Fitting a nanobody to the helix and strand edge of UPF0102 protein A2133_11695

This site on the bacterial UPF0102 protein A2133_11695 presents several kinds of chemistry side by side. A helix displays leucine, alanine and tryptophan next to a cluster of arginines, and beside it runs a strand with a polar backbone. A binder has to cover the greasy surface without leaving buried charges or backbone groups short of partners. Every structure and binding outcome described here is computed, and none has been measured.

The target sequence is: MNPPVDRTARGRTGEQIAASFLSERGYRVLARNQRTPLGELDLVCRESAQVVIVEVKARCNEAYGTALEAIGPRKAGRLRAAALWWLADQGLLPCAIRFDAVVVDLDGYGLPRSLHHVRDVL

The starting nanobody is: EVQLVESGGGLVQPGRSLTLSCAASGSISDDIPYGWYRQAPGKQRELVAAIYDDDTGYADSVKGRFTISRDNAKNSIYLQMNSLRPEDTALYYCARLEVTGIAIVYWGQGTQVTVSS

The predicted pose of the binder on its target:
């Protein structure tokens, strides 16, 4: 039996896959894995004139869940605050902002089986 | 336009304490993020403390020494700075962030903190 992919490695692999997917669809990836005092941002992108904060959820196959159930009111508030502070630090405010989620289903070798992009989740 | 006015800066010796205050011209709210930034000469502005609802966050360089708080009744945000070090010398700014269609930041004019023997 192969050991499951490490959670940190799975998360980084999922973020790389999500970033490539979004780039192919006209998003510009501005930053990855950004830390702020109020939380971390997985991907910061731009779609046209809008900044899009993308939460990435990587899952092993067969155990497919929804990324939206993981974003409760408290986490949503922290995500907004973290994004606003990061954008202020970058000199990007004022701007239009949106929050998306990407769920990446990985097999046991870390390869993508499916990807689901949900727009405007907050 | 919301106006933010910082006060409480000054010259202090290393190891001492200061409390910075930020008075807002309008009502302050738990669901609006507030923070303290600082900028030393020749350096980039950095966020040192932030508050949103009951959550607080701090830059690693100030954790355990600085405490941010909010008093809605006094329309004020505070930064308690303990165990001050020369590297804390900077112009300190209060900031308020809003999202109503467009994300935007409001800055104060800043208050100078100088830590020197």
């Amino acid at each position: 039996m192969n050991p499951p992919v490490d959670r940190t490695a799975r998360g980084r692999t999922g973020e790389q896959i999500a970033a490539s997917f979004l780039s192919e669809r006209g998003y510009r990836v501005l930053a990855r894995n950004q830390r702020t005092p109020l939380g971390e941002l997985d991907l910061v992108c731009r779609e046209s004139a809008q900044v899009v904060i993308v939460e990435v959820k990587a899952r092993c196959n067969e155990a497919y869940g929804t990324a939206l159930e993981a974003i409760g009111p408290r986490k949503a508030g922290r995500l907004r605050a973290a994004a606003l502070w990061w954008l202020a630090d970058q000199g990007l405010l004022p701007c239009a902002i949106r929050f998306d989620a990407v769920v990446v289903d990985l097999d046991g070798y870390g390869l993508p089986r499916s990807l689901h992009h949900v727009r405007d989740v907050l | 336009e919301v106006q933010l006015v910082e006060s409480g800066g000054g010259l202090v010796q290393p190891g001492r304490s200061l409390t910075l205050s930020c008075a807002a011209s309008g009502s302050i709210s738990d669901d609006i993020p507030y923070g303290w930034y600082r900028q030393a000469p020749g350096k980039q502005r950095e966020l040192v403390a932030a508050i949103y609802d009951d959550d607080t966050g701090y830059a690693d360089s100030v954790k355990g020494r600085f405490t941010i708080s909010r008093d809605n009744a006094k329309n004020s945000i505070y930064l308690q700075m303990n165990s001050l070090r020369p590297e804390d010398t900077a112009l300190y700014y209060c900031a308020r962030l809003e999202v109503t269609g467009i994300a935007i930041v409001y800055w104060g004019q800043g208050t100078q903190v100088t830590v020197s023997s």

Numbering is sequential along each chain and follows no antibody scheme. At the start, binder Pro33, Tyr37, Leu47, Ala50, Ala95 and Leu97 gather around target Trp85, while binder Asp55 pairs with target Arg74 and Arg78. The nanobody's CDR3 loop reaches the strand, where its Ala103 makes a main-chain hydrogen bond with target Cys95. Each step is made on the running best and compared with it.

The first step, p.Ser29Asp + p.Val99Ala + p.Thr100Asp, is expected to enhance affinity. Binder positions 29 in CDR1 and 100 in CDR3 have no lasting target contact before or after, and Ala99 rests on target Leu84 as the valine did. The new contacts arise nearby: binder Gly101 forms a main-chain hydrogen bond with target Ile97, and binder Ala103 packs against that same residue. A smaller side chain at 99 may let the loop settle along the strand, though no single replacement can be credited. All three are carried forward.

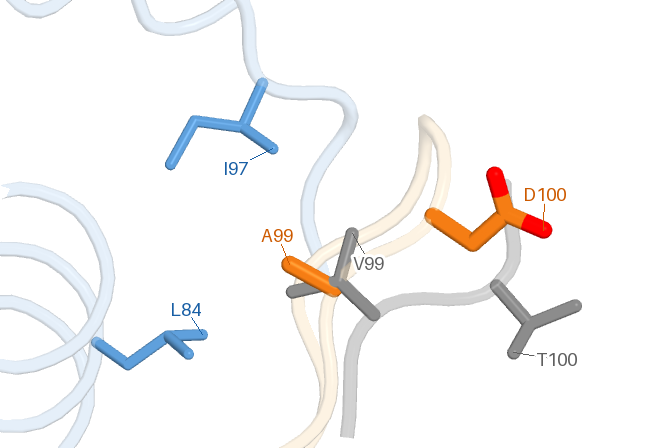
Binder p.Val99Ala + p.Thr100Asp near target Leu84 and Ile97, with old side chains in gray, new ones in orange and target residues in blue. Only one of the repeated predictions is pictured each time, with dashes for its possible hydrogen bonds; a bond that most other predictions lack is treated as absent in the text.

With p.Tyr34Phe + p.Ala50Tyr + p.Ile51Phe, computed binding goes down sharply. Binder residues 34 and 51 lose their faint contact with target Trp85, while Tyr50 in CDR2 lies against target Leu38 and Trp85, just as alanine did. A ring may be too bulky there, but the other replacements could equally disturb the nanobody's own packing. The set is dropped.

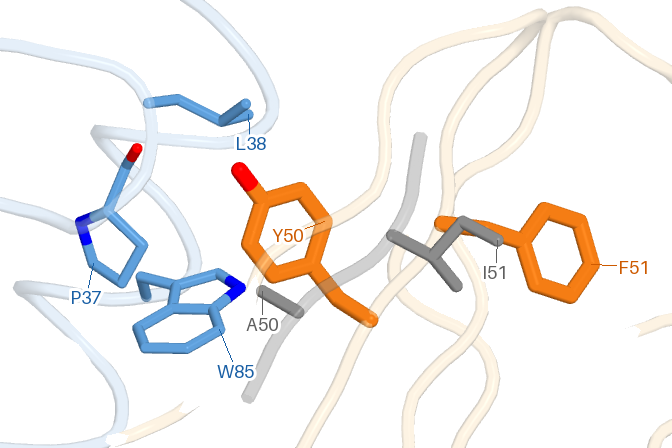
Binder p.Ala50Tyr + p.Ile51Phe beside target Pro37, Leu38 and Trp85.

The p.Gly57Ser variant is expected to be a weaker binder. This CDR2 glycine only grazes target Pro37 and Leu38, whereas serine sits firmly against Pro37. The added contact brings no benefit, perhaps because this spot needs glycine's small size or backbone freedom.

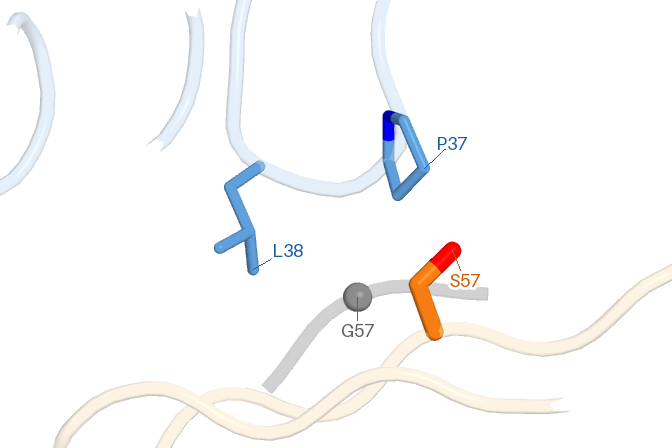
Binder p.Gly57Ser next to target Pro37 and Leu38.

Next, p.Ile104Val is expected to reduce affinity greatly. The CDR3 isoleucine lies against target Pro94, and with valine the nanobody cannot be placed reliably on the target. Losing a methyl group could loosen that packing, but there are no trustworthy new contacts to explain so large an effect.

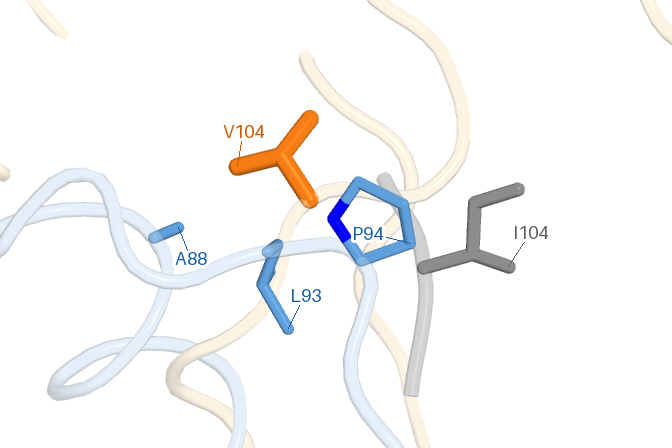
Binder p.Ile104Val, laid onto the earlier design's pose, with target Ala88, Leu93 and Pro94.

Computed binding goes up markedly with p.Glu98Val. Glutamate and valine at this CDR3 position both merely brush target Leu84, but the neighboring binder Ala99 now reaches target Phe99. That suggests an indirect effect, in which an uncharged, beta-branched residue adjusts how the loop lies. This variant becomes the running best.

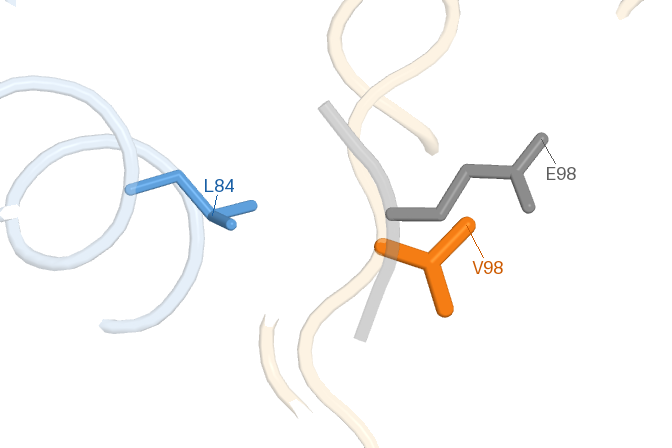
Binder p.Glu98Val shown with target Leu84.

The replacement p.Tyr52Leu leaves predicted affinity about the same. In CDR2, the tyrosine spans Gly77, Arg78 and Ala81 of the target helix, whereas leucine keeps only Gly77. The ring's wider coverage therefore seems to add little, although tyrosine stays in the running best.

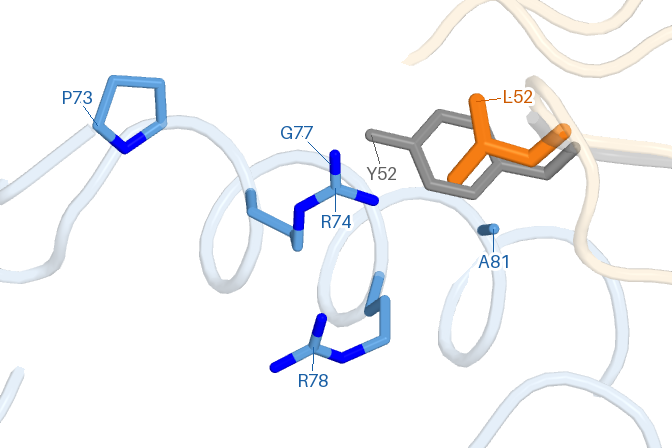
Binder p.Tyr52Leu facing target Gly77, Arg78 and Ala81.

The design carrying p.Ala103Gln is expected to be a much weaker binder. Binder Ala103 bonds through its backbone to target Cys95 and nestles against target Ile97, while the glutamine variant yields no dependable complex. A long polar side chain plausibly suits this hydrophobic spot less well than a methyl group does.

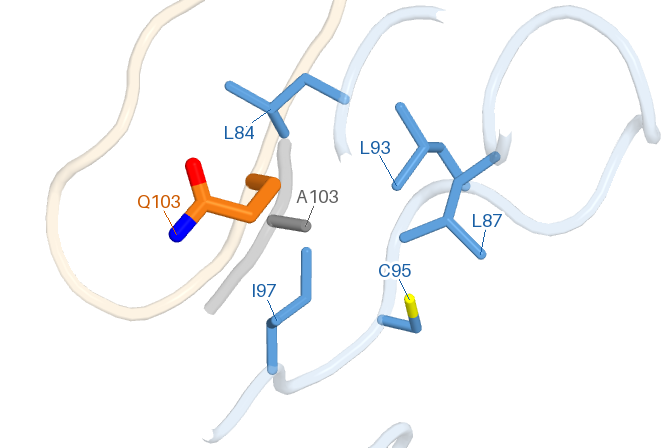
Binder p.Ala103Gln among target Leu84, Leu87, Leu93, Cys95 and Ile97.

With p.Gly57Glu, computed binding goes down steeply. Where glycine skimmed the surface, glutamate meets target Leu38 and forms a salt bridge with target Arg78, and binder Asp55 gains one with target Arg74. However, binder Leu47 and Ala50 come away from target Trp85, and binder Pro33 from target Leu84. The nanobody appears to shift, trading hydrophobic packing for charge pairs that do not repay the loss.

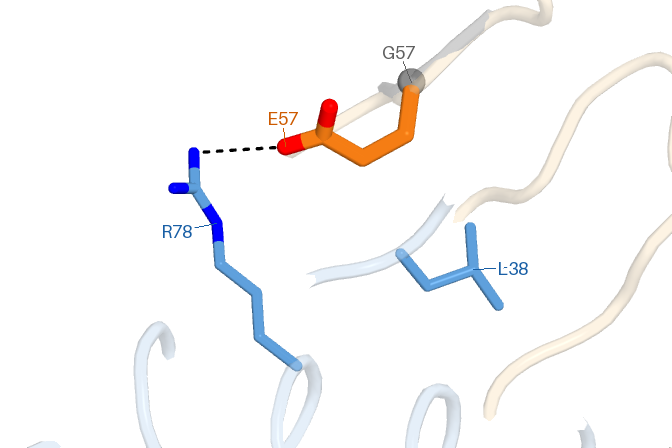
Binder p.Gly57Glu with target Leu38 and Arg78, the old binder laid onto the new pose.

The combination p.Tyr52Asn + p.Ala99Tyr + p.Gly101Val is expected to reduce affinity substantially. Binder Asn52 keeps target Ala81 and hydrogen-bonds to the backbone of target Gly77. Binder Ala99 had touched target Arg80, Leu84, Ile97 and Phe99, but tyrosine retains only Ile97, bonding to its backbone. Binder Val101 loses glycine's main-chain bond to that residue, and binder Ile104 leaves target Pro94. Added bulk probably unseats CDR3, though the three effects cannot be separated.

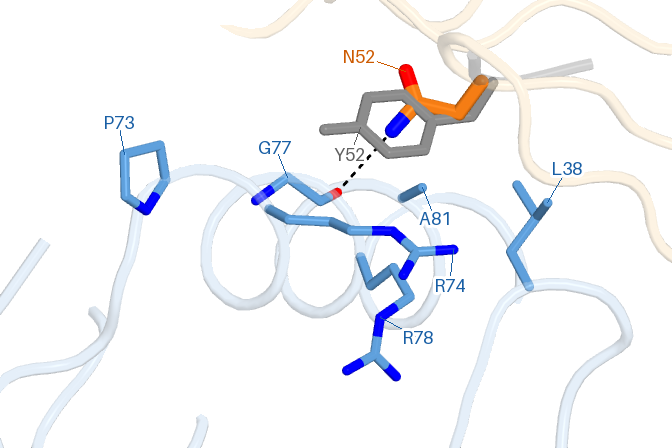
Binder p.Tyr52Asn near target Gly77, Arg78 and Ala81.

The pair p.Asp30Asn + p.Pro33Leu is expected to give a stronger binder. Both lie in CDR1, where residue 30 makes no persistent target contact in either form. Leu33 keeps proline's contacts with target Ala81 and Leu84 and extends to target Leu38. Fuller coverage of this nonpolar patch is the likelier explanation, although the leucine is not tested alone. Both replacements join the running best.

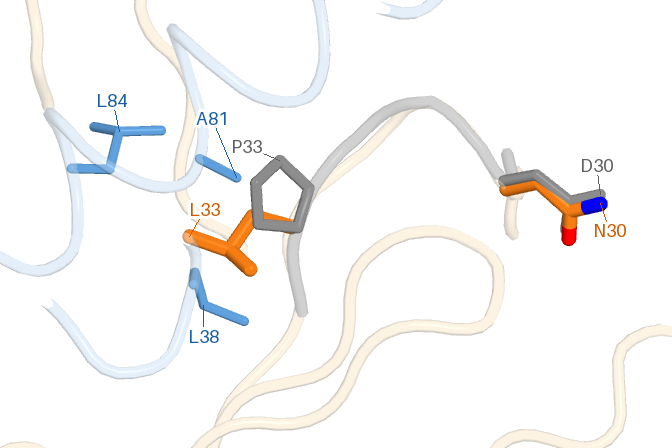
Binder p.Asp30Asn + p.Pro33Leu with target Leu38, Ala81 and Leu84.

Computed binding holds steady with p.Tyr58Trp. Either ring at this CDR2 position makes only glancing contact with target Pro37 and Trp85, so the larger one apparently finds nothing more to cover. Tyrosine is retained.

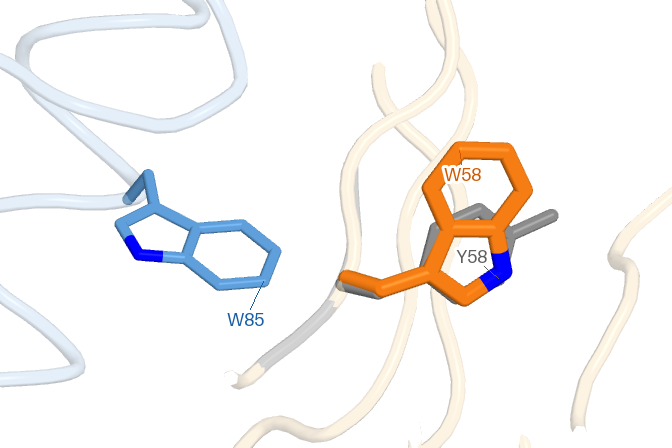
Binder p.Tyr58Trp shown with target Trp85.

The step p.Leu33Met + p.Tyr52Lys + p.Ile104Ser is expected to leave affinity essentially unchanged, and is not adopted. Binder Met33 keeps leucine's partners and adds target Trp85, while Lys52 still lies over target Gly77 and Ala81. Binder Ser104 has only a light touch on target Pro94, and binder Ala99 loses target Ile97. Gains and losses may cancel. Even so, serine is tolerated in this setting, so the earlier valine result cannot mean that position 104 always requires isoleucine.

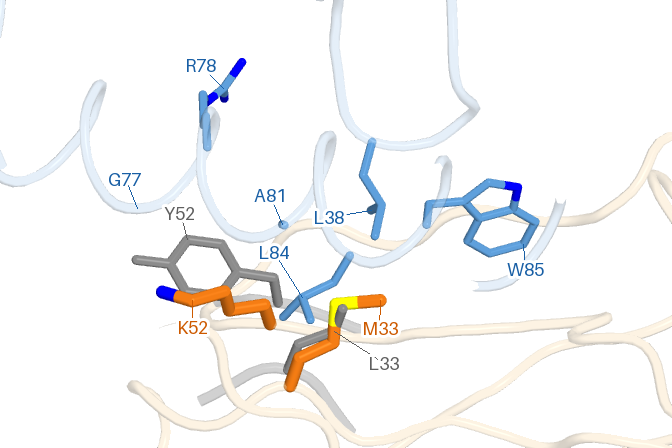
Binder p.Leu33Met + p.Tyr52Lys against target Leu38, Gly77, Ala81, Leu84 and Trp85.

A far weaker binder is expected from p.Leu33Tyr + p.Tyr52Asn + p.Ile102Val. Binder Tyr33 holds target Leu38 and Ala81 but misses Leu84, Asn52 loses its hold on the target helix, and Val102 only skims target Ala96, where isoleucine packed. Binder Ala99 also parts from target Ile97 and Phe99, and binder Leu47 from target Ala88. A new salt bridge between binder Asp100 and target Arg80 seems unable to offset such widespread loss of packing.

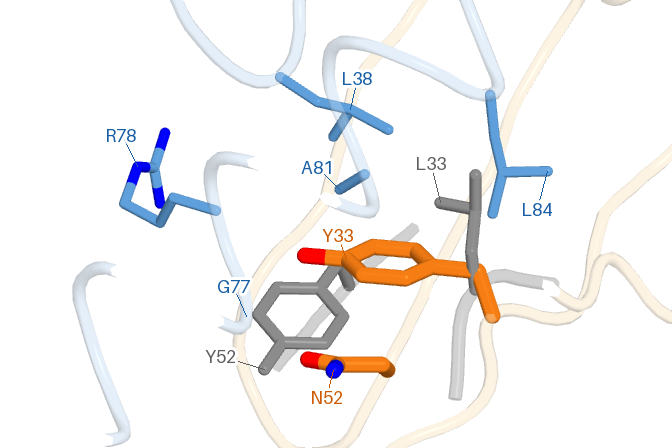
Binder p.Leu33Tyr + p.Tyr52Asn beside target Leu38, Gly77, Arg78, Ala81 and Leu84.

With p.Asp55Lys + p.Gly57Arg, computed binding goes down a long way. Binder residue 55 gives up its slight contact with target Arg78, Arg57 leans on target Trp85, and framework Leu47 of the binder loses target Ala88. Two new positive charges in CDR2 may be unwelcome near the target's arginines. Losing the glycine could also be enough, since neutral and acidic replacements there lower predicted affinity too.

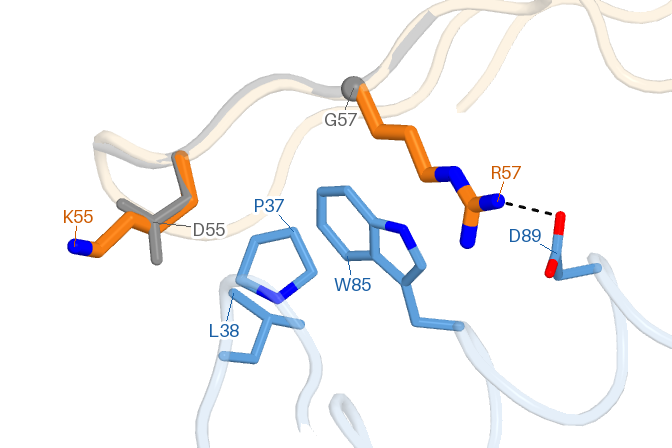
Binder p.Asp55Lys + p.Gly57Arg with target Pro37, Leu38, Trp85 and Asp89, the old binder laid onto the new pose.

Together, p.Asp55Glu + p.Ala103Asp are expected to reduce affinity severely. The longer Glu55 reaches target Arg78, but Asp103 loses alanine's contacts with target Cys95 and Ile97. The main-chain bond from binder Gly101 to target Ile97 goes as well. The cost of burying a carboxylate among hydrophobic side chains would plausibly peel this stretch of CDR3 off the strand.

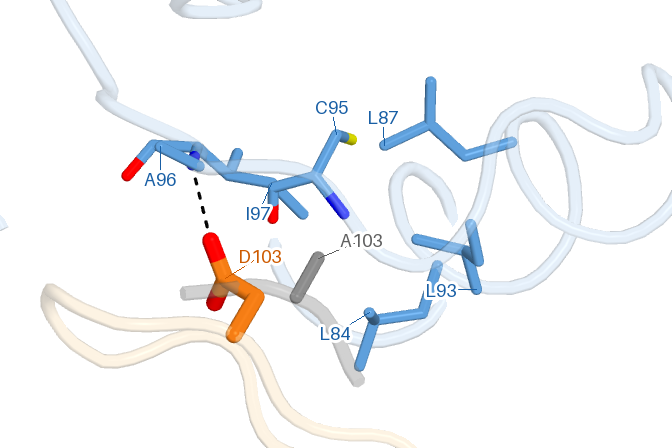
Binder p.Ala103Asp among target Leu84, Leu87, Leu93, Cys95 and Ile97.

For p.Tyr58Trp + p.Ile102Phe + p.Ala103Gln, computed binding goes down heavily. Binder Trp58 remains peripheral, Phe102 spreads across target Pro94, Cys95 and Ala96, and Gln103 keeps the main-chain bond while touching target Leu84, Leu93 and Ile97. Elsewhere, binder Leu47, Tyr52 and Ala99 lose target Ala88, Arg78 and Ile97, respectively. Glutamine can thus be accommodated at 103, but perhaps at the expense of the wider fit, which would agree with its poor showing alone.

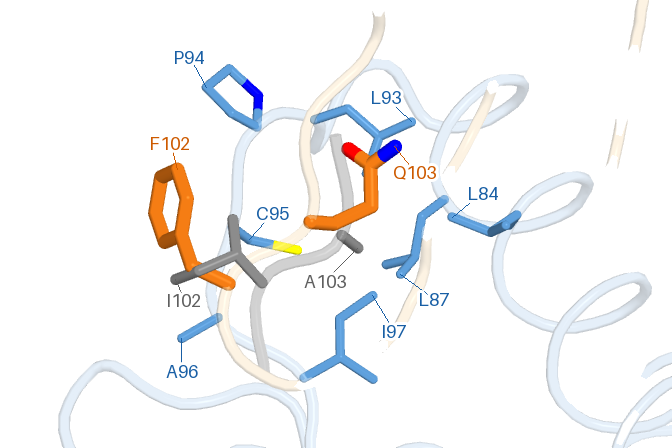
Binder p.Ile102Phe + p.Ala103Gln along target Leu93, Pro94, Cys95, Ala96 and Ile97.

The reversion p.Val98Glu makes no appreciable difference to predicted affinity, and valine stays. Both residues have only marginal contact with target Leu84. The contacts do not explain why an exchange that mattered so much earlier is now neutral. The CDR1 replacements acquired in between may have made the interface less dependent on this position.

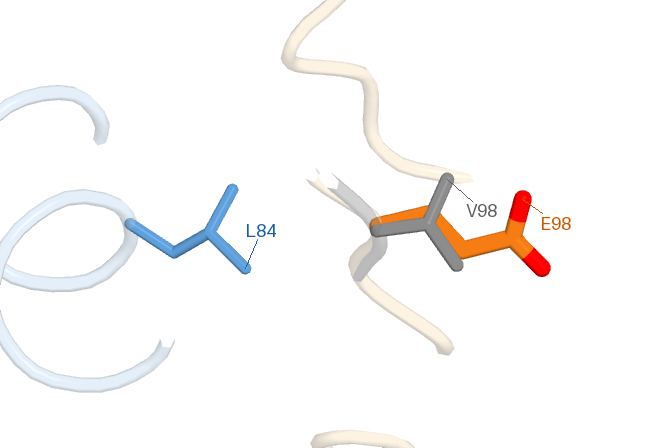
Binder p.Val98Glu shown with target Leu84.

The variant with p.Tyr52Phe + p.Val98Asp + p.Ala99Asp is expected to be a weaker binder. Binder Phe52 keeps the tyrosine's contacts, and Asp98 stays at the margin. Binder Asp99 forms a salt bridge with target Arg80 in place of alanine's backbone hydrogen bond, and keeps target Leu84 while losing Ile97 and Phe99. Again, a charge pair looks like poor compensation for nonpolar contact.

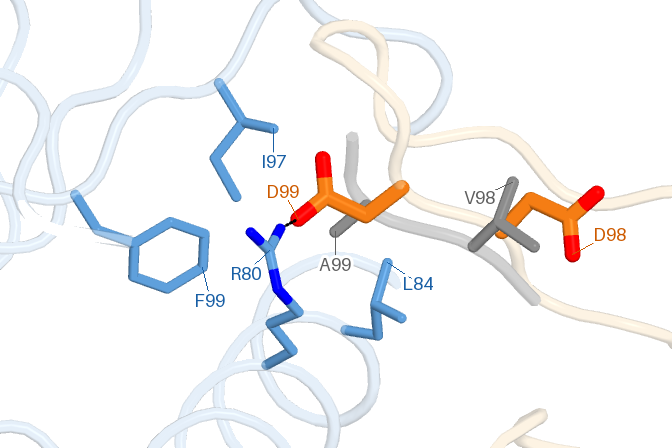
Binder p.Val98Asp + p.Ala99Asp near target Arg80, Leu84, Ile97 and Phe99.

The best design overall carries p.Ser29Asp + p.Asp30Asn + p.Pro33Leu + p.Glu98Val + p.Val99Ala + p.Thr100Asp. It is expected to be a much stronger binder than the starting nanobody, and its interface is predicted with confidence.

Its sequence is: EVQLVESGGGLVQPGRSLTLSCAASGSIDNDILYGWYRQAPGKQRELVAAIYDDDTGYADSVKGRFTISRDNAKNSIYLQMNSLRPEDTALYYCARLVADGIAIVYWGQGTQVTVSS

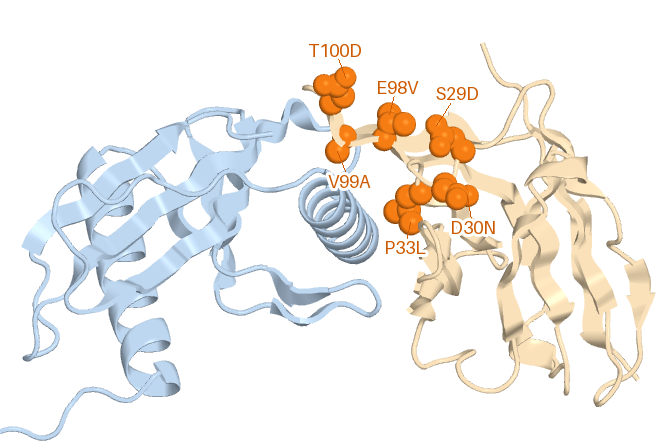
The whole final complex, with the target in pale blue, the binder in pale orange and side chains that differ from the start as orange spheres.

The predictions favor a binder that pairs CDR3 with the target strand while covering the hydrophobic face of the helix. Binder Gly101 and Ala103 supply main-chain bonds to target Ile97 and Cys95, and binder Ala99 tucks against target Leu84, Ile97 and Phe99. Small residues are favored at all three positions. Alongside them, the aliphatic binder residues Ile102, Ile104 and Val105 cover target Ala96, Pro94 and Leu93. Isoleucine is the safest choice at 104, although the evidence there is mixed, and the benefit of valine at 98 depends on the rest of the sequence.

Over the helix, the predictions favor a flexible nonpolar side chain at binder position 33, leucine or possibly methionine, with binder Leu47 and Ala50 on target Trp85 and binder Leu97 on target Leu84. Binder position 57 does best as glycine, while 52 and 58 allow some variation. Binder Asp53 pairs with target Arg74 in the final model, but no variant that gains a salt bridge while shedding hydrophobic packing improves computed binding. The changes to avoid are that trade, any of the tested side chains at 57, and bulk or charge where CDR3 lies closest to the strand.